# Designing a minibinder against a Gracilibacteria NADH dehydrogenase

The target is an NADH dehydrogenase, or possibly one domain of it, from an unclassified Candidatus Gracilibacteria organism. The site is a mostly helical surface that mixes aromatic and charged side chains.

Target sequence: MQKIIKVCTGKRCSEKFSGYIIKRLEADKKFYHYDENIKIEPSACMGRCENGPNVNFDDEVIGQQNPIKSSEILRKKIEEWKKSN

Starting binder, 92 residues: SDSDREEIEELLQMIAQMVEYDRKILKEIAGNEEEKEEFLEERFDILVEMIKALFKKAKKFGIYEDIKKKAKEIFAAAGLDKEWEIIIKKVQ

This is the structural model for those sequences.
Amino acid sequence: MQKIIKVCTGKRCSEKFSGYIIKRLEADKKFYHYDENIKIEPSACMGRCENGPNVNFDDEVIGQQNPIKSSEILRKKIEEWKKSN
Amino acid sequence: SDSDREEIEELLQMIAQMVEYDRKILKEIAGNEEEKEEFLEERFDILVEMIKALFKKAKKFGIYEDIKKKAKEIFAAAGLDKEWEIIIKKVQ
């Protein structure tokens, strides 16, 4: 089953460079050879944009993200998801 | 003004964090040239884009030379001088 990661591209999150989070996570999933198991999508405001950039890692929204924080979380999630399947 | 300065500093900080994180990964995959090449190919384009944006903002705000020096120092501190030279050629 494919995992969905949503990155907020609303105005406030985009002002904090959320677009680079998307680019980084796209590179990460290819680098970890998990490309077909993850879909990364831009998303409208998820609420609480003052805590942005917000990223939904399948079923968990995490705020105050940047490309590095999101990259580390994704790496750990992939390790967990590989062990579960 | 203050908003422009904050954007430049925030972007520079993101670049510094990404360079340091990528340095750690490159150290972990040392000895696997195929994996290193793949990592650099995928990750360097993002850094090129970020540095292009940084320089555009720095030129508009009138602090380009200072910001360019800081960015170069970030790569030098990480031991990535060769990678800096590759990136700066692509940014120009």

All structures and binding effects here are computed, and none has been measured. Each design is compared with its parent, the best design up to that point.

The binder's first helix starts out against the target's Phe17, Arg24 and the stretch from Asn66 to Glu72. Its second helix runs along the target's Tyr20, Lys23, Arg24, Asp28 and Phe31.

## Glu10Ser

Versus the parent, the Glu10Ser variant is predicted to be an equally good binder. Glu10, in the binder's first helix, rests against target Phe17, which the shorter serine hardly reaches. Binder Met14 meanwhile picks up target Pro67. The glutamate's contact seems dispensable, but with no gain the parent stays.

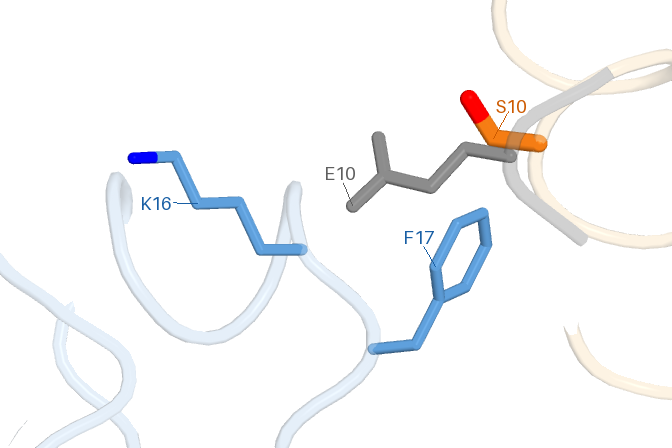
Glu10Ser beside target Lys16 and Phe17, with the old side chain gray, the new one orange and the target's residues blue. Throughout, dashed lines are the polar contacts of just the one model drawn; only those that persist from model to model count as bonds in the text.

## Ile46Val

The expected effect of Ile46Val is that binding gets neither stronger nor weaker. Ile46, in the second helix, lies against target Lys23 and Arg24, whose long carbon stems offer a nonpolar surface. Valine keeps both contacts and adds target Tyr20, so a slightly smaller branched residue appears to do the same job. The mutation is not kept.

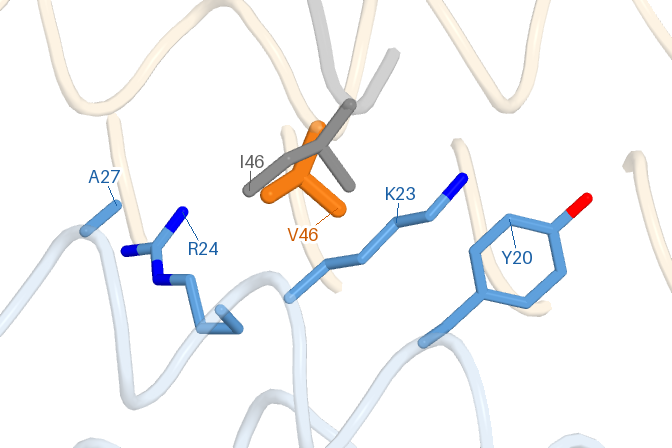
Ile46Val with target Tyr20, Lys23, Arg24 and Ala27.

## Met50Trp

For Met50Trp, the computation gives much weaker binding. Met50 in the second helix sits against target Tyr20, whereas the tryptophan variant has no reliable docked position. Plausibly, a rigid double ring cannot fit where a flexible methionine does. Met50 stays.

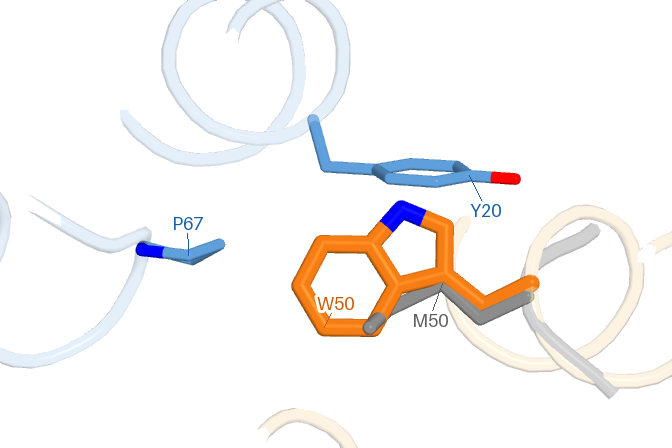
Met50Trp, overlaid on the parent's pose, with target Tyr20 and Pro67.

## Ile46Met

With Ile46Met, the binder is expected to bind the target worse. Isoleucine's packing against target Lys23 and Arg24 gives way to a complex that cannot be placed with confidence. Since valine is tolerated, I would infer that this spot prefers a compact, beta-branched side chain to a long, flexible one. Ile46 stays.

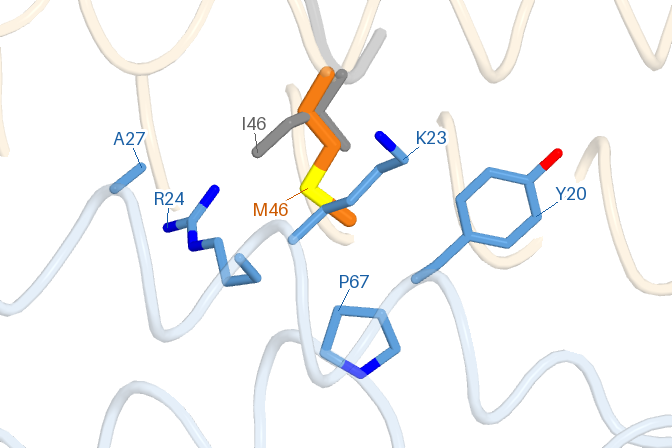
Ile46Met with target Tyr20, Lys23, Arg24, Ala27 and Pro67.

## Glu35Met

In terms of predicted binding, Glu35Met is neither a gain nor a loss. Both side chains reach from the second helix to target Phe31. Binder Glu42 gains a contact with target Ala27, while binder Ile25 loses Phe31. Extra hydrophobicity here brings no apparent benefit, and the parent is unchanged.

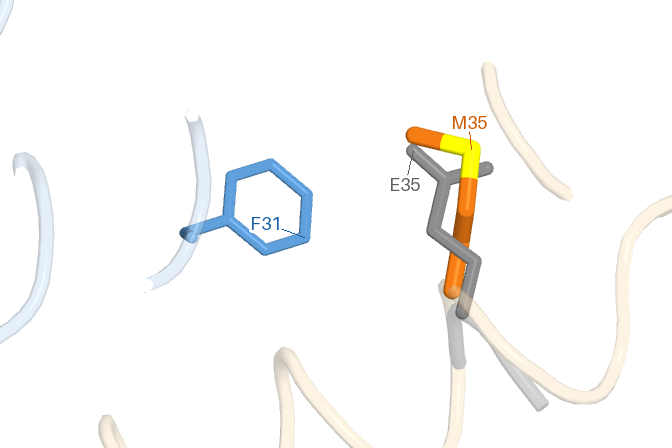
Glu35Met next to target Phe31.

## Ala53Glu

Ala53Glu is predicted to enhance affinity. Ala53, in the second helix, only grazes target Tyr20. Glutamate is long enough to hydrogen-bond to that tyrosine and lie against target Phe17. These additions probably outweigh the loss of binder Tyr21's hydrogen bond to target Glu72 and Ile25's contact with target Phe31. This design becomes the parent.

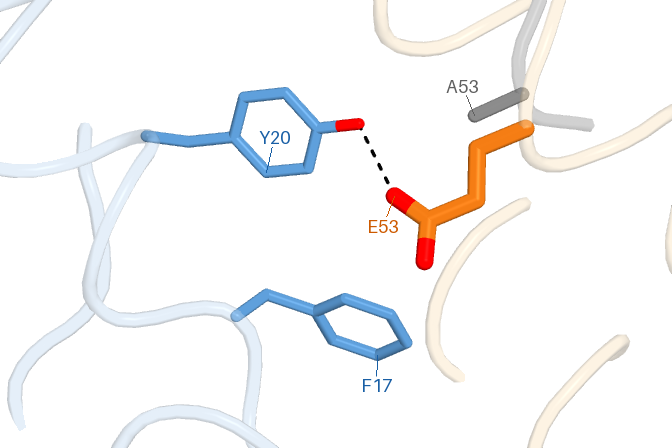
Ala53Glu with target Phe17 and Tyr20.

## Glu49Pro

Against the new parent, the Glu49Pro variant is modelled as the weaker binder. Glu49 packs against target Lys23 and forms a salt bridge with it, while proline just brushes Lys23 and Tyr20. Binder Glu53 also loses its contacts with target Phe17 and Tyr20. Proline lacks a backbone NH, so it may distort the second helix as well as remove the charge pair. Glu49 stays.

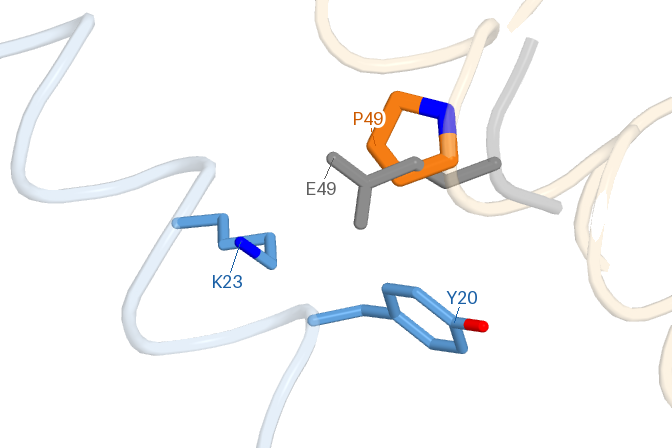
Glu49Pro with target Tyr20 and Lys23.

## Glu7Trp + Phe39His + Met50Val

The predicted effect of Glu7Trp + Phe39His + Met50Val is that binding gets weaker. Each position keeps its target partner: Phe17 for position 7 in the first helix, and Phe31 and Tyr20 for positions 39 and 50 in the second. However, the binder shifts, and its Met14, Tyr21 and Glu35 lose target Pro67, Ile68 and Phe31, respectively. No single mutation can be blamed, and none is carried forward.

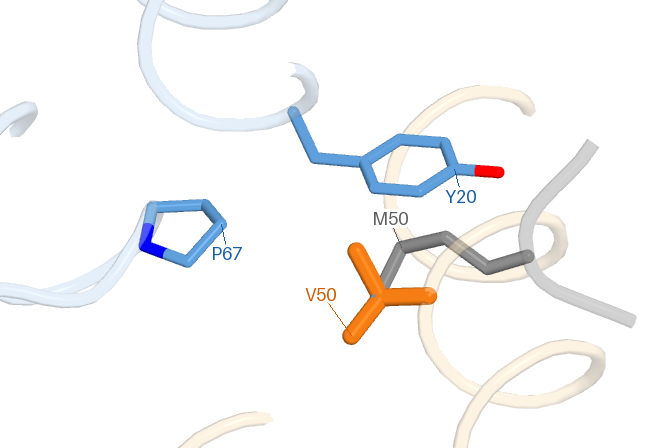
Met50Val with target Tyr20 and Pro67.

## Glu53Ile

Computed binding for Glu53Ile is far weaker. Glutamate contacts target Phe17 and hydrogen-bonds to Tyr20, but the isoleucine variant yields no trustworthy pose. Losing the hydrogen bond is unlikely to be the whole story, since alanine also lacks it and still docks. Branching close to the backbone may crowd the tyrosine. Glu53 stays.

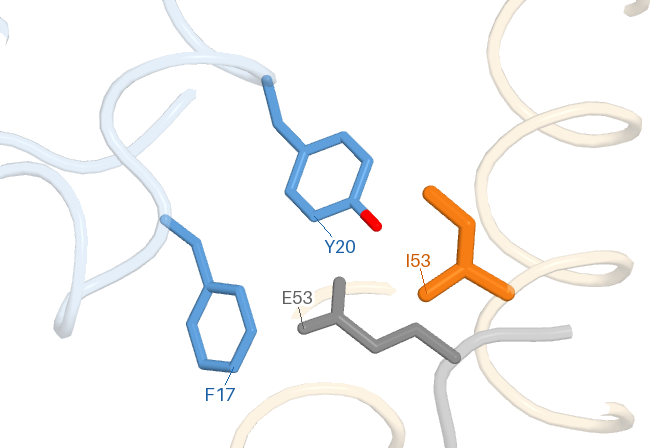
Glu53Ile with target Phe17 and Tyr20.

## Phe39Tyr

Given Phe39Tyr, the binder is expected to bind the target better. The ring still lies against target Phe31, and the added hydroxyl allows a hydrogen bond to target Arg24. Binder Tyr21 also recovers its hydrogen bond to target Glu72, although binder Arg43 and Ile46 lose some packing. An aromatic ring with a polar tip seems to suit a spot between a phenylalanine and an arginine. This is the new parent.

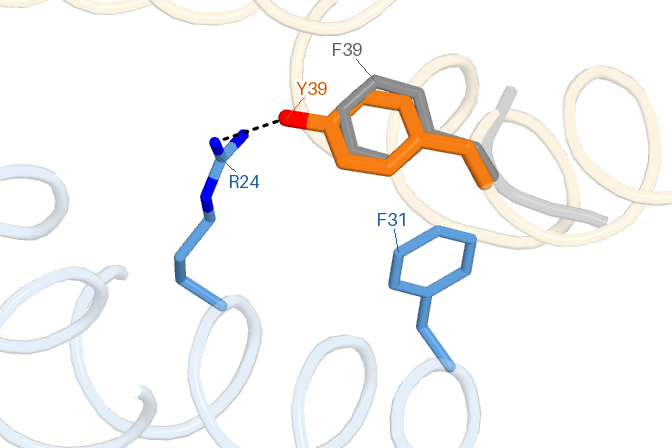
Phe39Tyr with target Arg24 and Phe31.

## Glu7Val

In terms of predicted binding, Glu7Val is an improvement over the parent. In the parent, Glu7 makes only marginal contact with target Phe17, whereas valine packs against the ring. Binder Gln17 and Tyr21 gain packing on target Ile68 and Glu72, respectively. Better nonpolar contact or removal of the negative charge could explain the gain. Binder Tyr39 loses its hydrogen bond to target Arg24, so that bond looks optional. Val7 is carried forward.

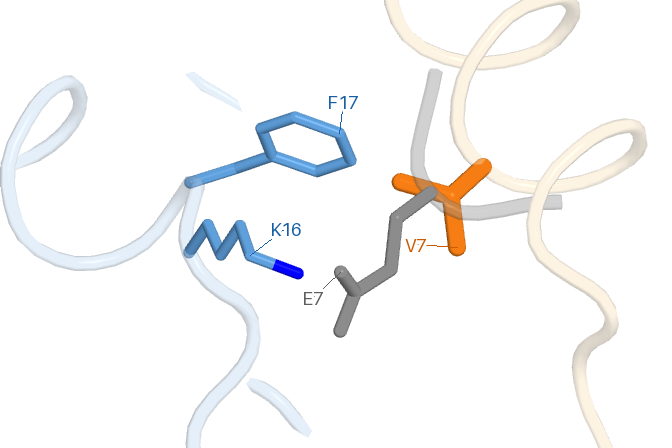
Glu7Val with target Lys16 and Phe17.

## Val7Lys + Ile15Val + Phe75His

The Val7Lys + Ile15Val + Phe75His variant is predicted to raise affinity. Lys7 gives up valine's packing and only skims target Glu15 and Phe17, while binder Glu53 regains Phe17. Binder positions 15 (first helix) and 75 (third helix) have no consistent target contact before or after.

A lysine near target Glu15 might help electrostatically, but the contacts don't really explain the gain, and no mutation can be credited alone. All three enter the parent.

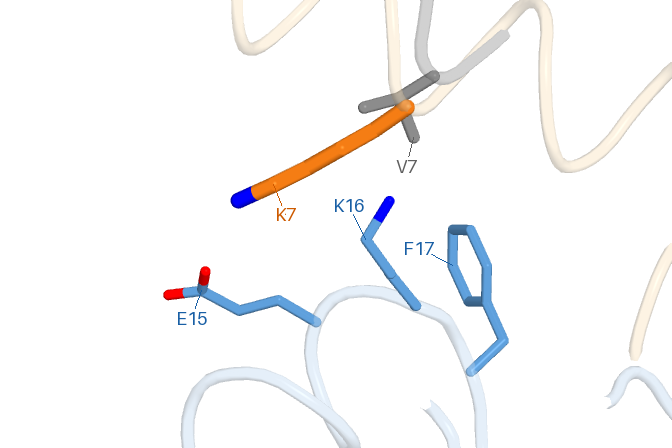
Val7Lys with target Glu15, Lys16 and Phe17.

## Asp45Lys

Versus this parent, the Asp45Lys variant is predicted to be a much weaker binder. Neither residue at this second-helix position makes lasting contact with the target. Elsewhere, binder Gln17, Tyr21 and Arg43 lose packing on target Ile68, Glu72 and Ala27, respectively, though binder Tyr39 bonds to target Arg24 again. Direct contacts give no clear cause. One possibility is longer-range repulsion, since this helix faces the target's Lys23, Arg24 and Lys30. Asp45 stays.

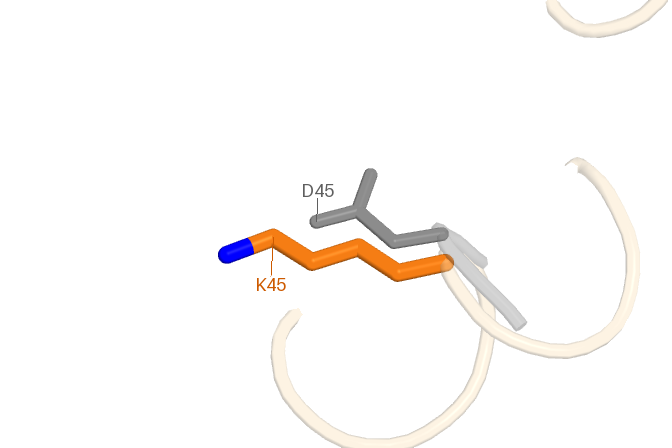
Asp45Lys, with no target residue close enough to be drawn.

## Glu49Pro on the updated parent

The expected effect of Glu49Pro in this background is that binding gets much weaker. Proline touches target Lys23, and there is a backbone hydrogen bond to target Tyr20, but the salt bridge to Lys23 is gone. Binder Glu42 also loses its salt bridge to target Lys30, and binder Tyr21 its hydrogen bond to target Glu72. As before, lost charge pairing and helix strain are both plausible causes. The mutation is dropped.

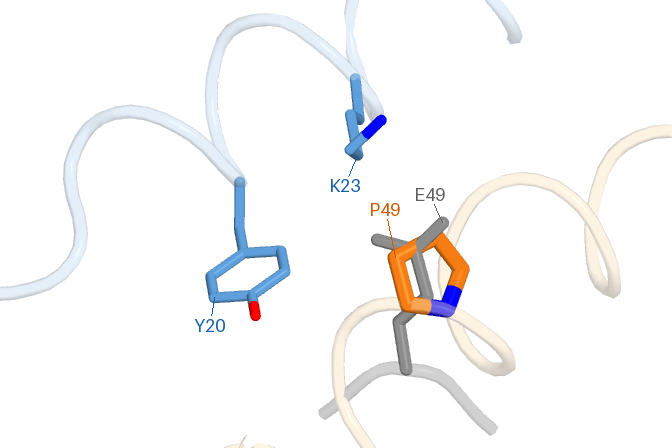
Glu49Pro in the updated parent, with target Tyr20 and Lys23.

## Tyr21Thr

For Tyr21Thr, the computation gives far weaker binding. From the first helix, Tyr21 spreads over target Ile68, Ser71 and Glu72 and hydrogen-bonds to Glu72. Threonine scarcely reaches target Arg24 and Ile68, and binder Met18 loses target Pro67. Threonine has a hydroxyl too, but is apparently too short to use it here or to cover the patch. Tyr21 stays.

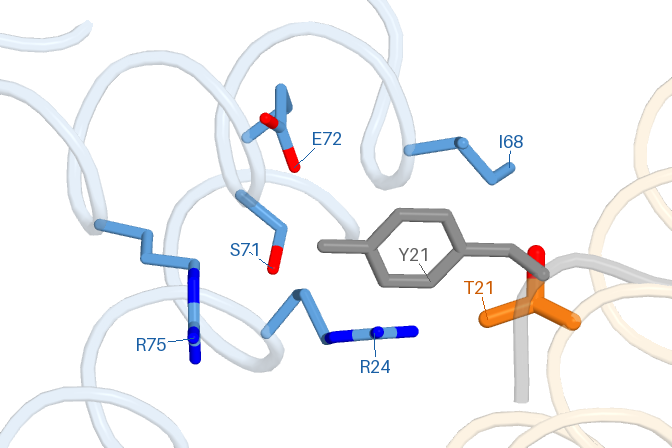
Tyr21Thr with target Arg24, Ile68, Ser71, Glu72 and Arg75.

## Tyr21Leu

With Tyr21Leu, the binder is predicted to bind worse, though the computed drop is smaller than with threonine. Leucine keeps the packing on target Ile68 and Glu72 but loses Ser71 and the hydrogen bond. A new salt bridge from binder Glu28 to target Arg75 comes with the loss of the one from binder Glu42 to target Lys30. The series suggests that bulk does part of the job and tyrosine's ring and hydroxyl do the rest, so Tyr21 is retained.

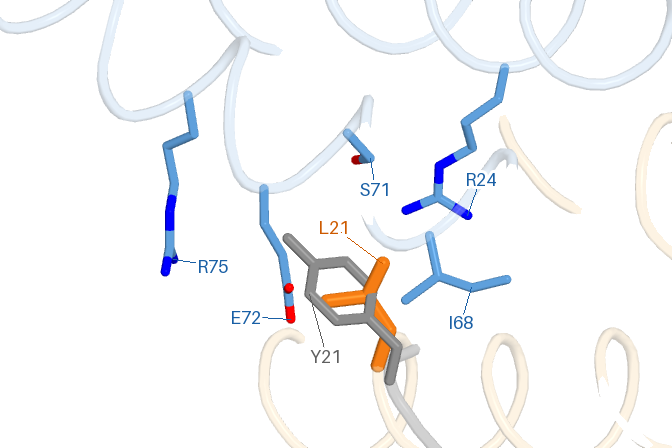
Tyr21Leu with target Arg24, Ile68, Ser71, Glu72 and Arg75.

## Glu37Arg

In terms of predicted binding, Glu37Arg is about level with the parent. Neither side chain at this second-helix position engages the target consistently. Set beside Asp45Lys, this suggests that the location of a charge reversal matters more than net charge. The mutation is not kept.

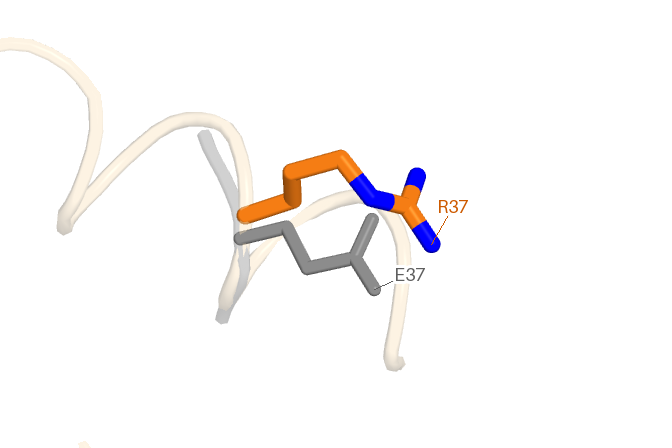
Glu37Arg, with no target residue near enough to be shown.

## The best design and what this target wants

The best design carries Glu7Lys + Ile15Val + Phe39Tyr + Ala53Glu + Phe75His relative to the start. It is predicted to bind far better, with a confidently modelled interface.

Final sequence: SDSDREKIEELLQMVAQMVEYDRKILKEIAGNEEEKEEYLEERFDILVEMIKELFKKAKKFGIYEDIKKKAKEIHAAAGLDKEWEIIIKKVQ

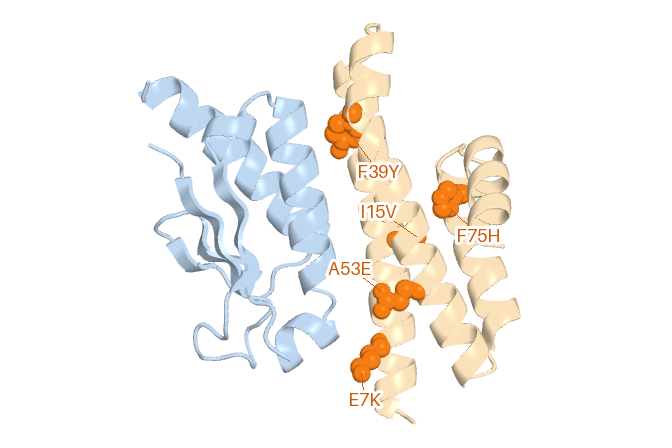
The final complex, with the target pale blue, the binder pale orange and the side chains that differ from the start as orange spheres.

On the binder's first helix, the predictions favor tyrosine at 21, covering target Ile68, Ser71 and Glu72. Leu11, Met14 and Met18 add nonpolar packing across target Phe17, Pro67 and Ile68, and Asp22 pairs with target Arg24, though these four go unmutated. At position 7, valine is favored over glutamate, while lysine is supported only alongside its two companion mutations.

On the second helix, they favor tyrosine at 39 against target Phe31, a compact branched residue at 46 against target Lys23 and Arg24, and methionine at 50 and glutamate at 53 against target Tyr20. Binder Glu42, Arg43 and Glu49 complement the charges of target Lys30, Asp28 and Lys23, respectively. Binder positions 10, 35 and 37 each tolerate the one substitution tried.

The predictions argue against a smaller side chain at binder position 21, lysine at 45, methionine at 46, proline at 49, tryptophan at 50 and isoleucine at 53.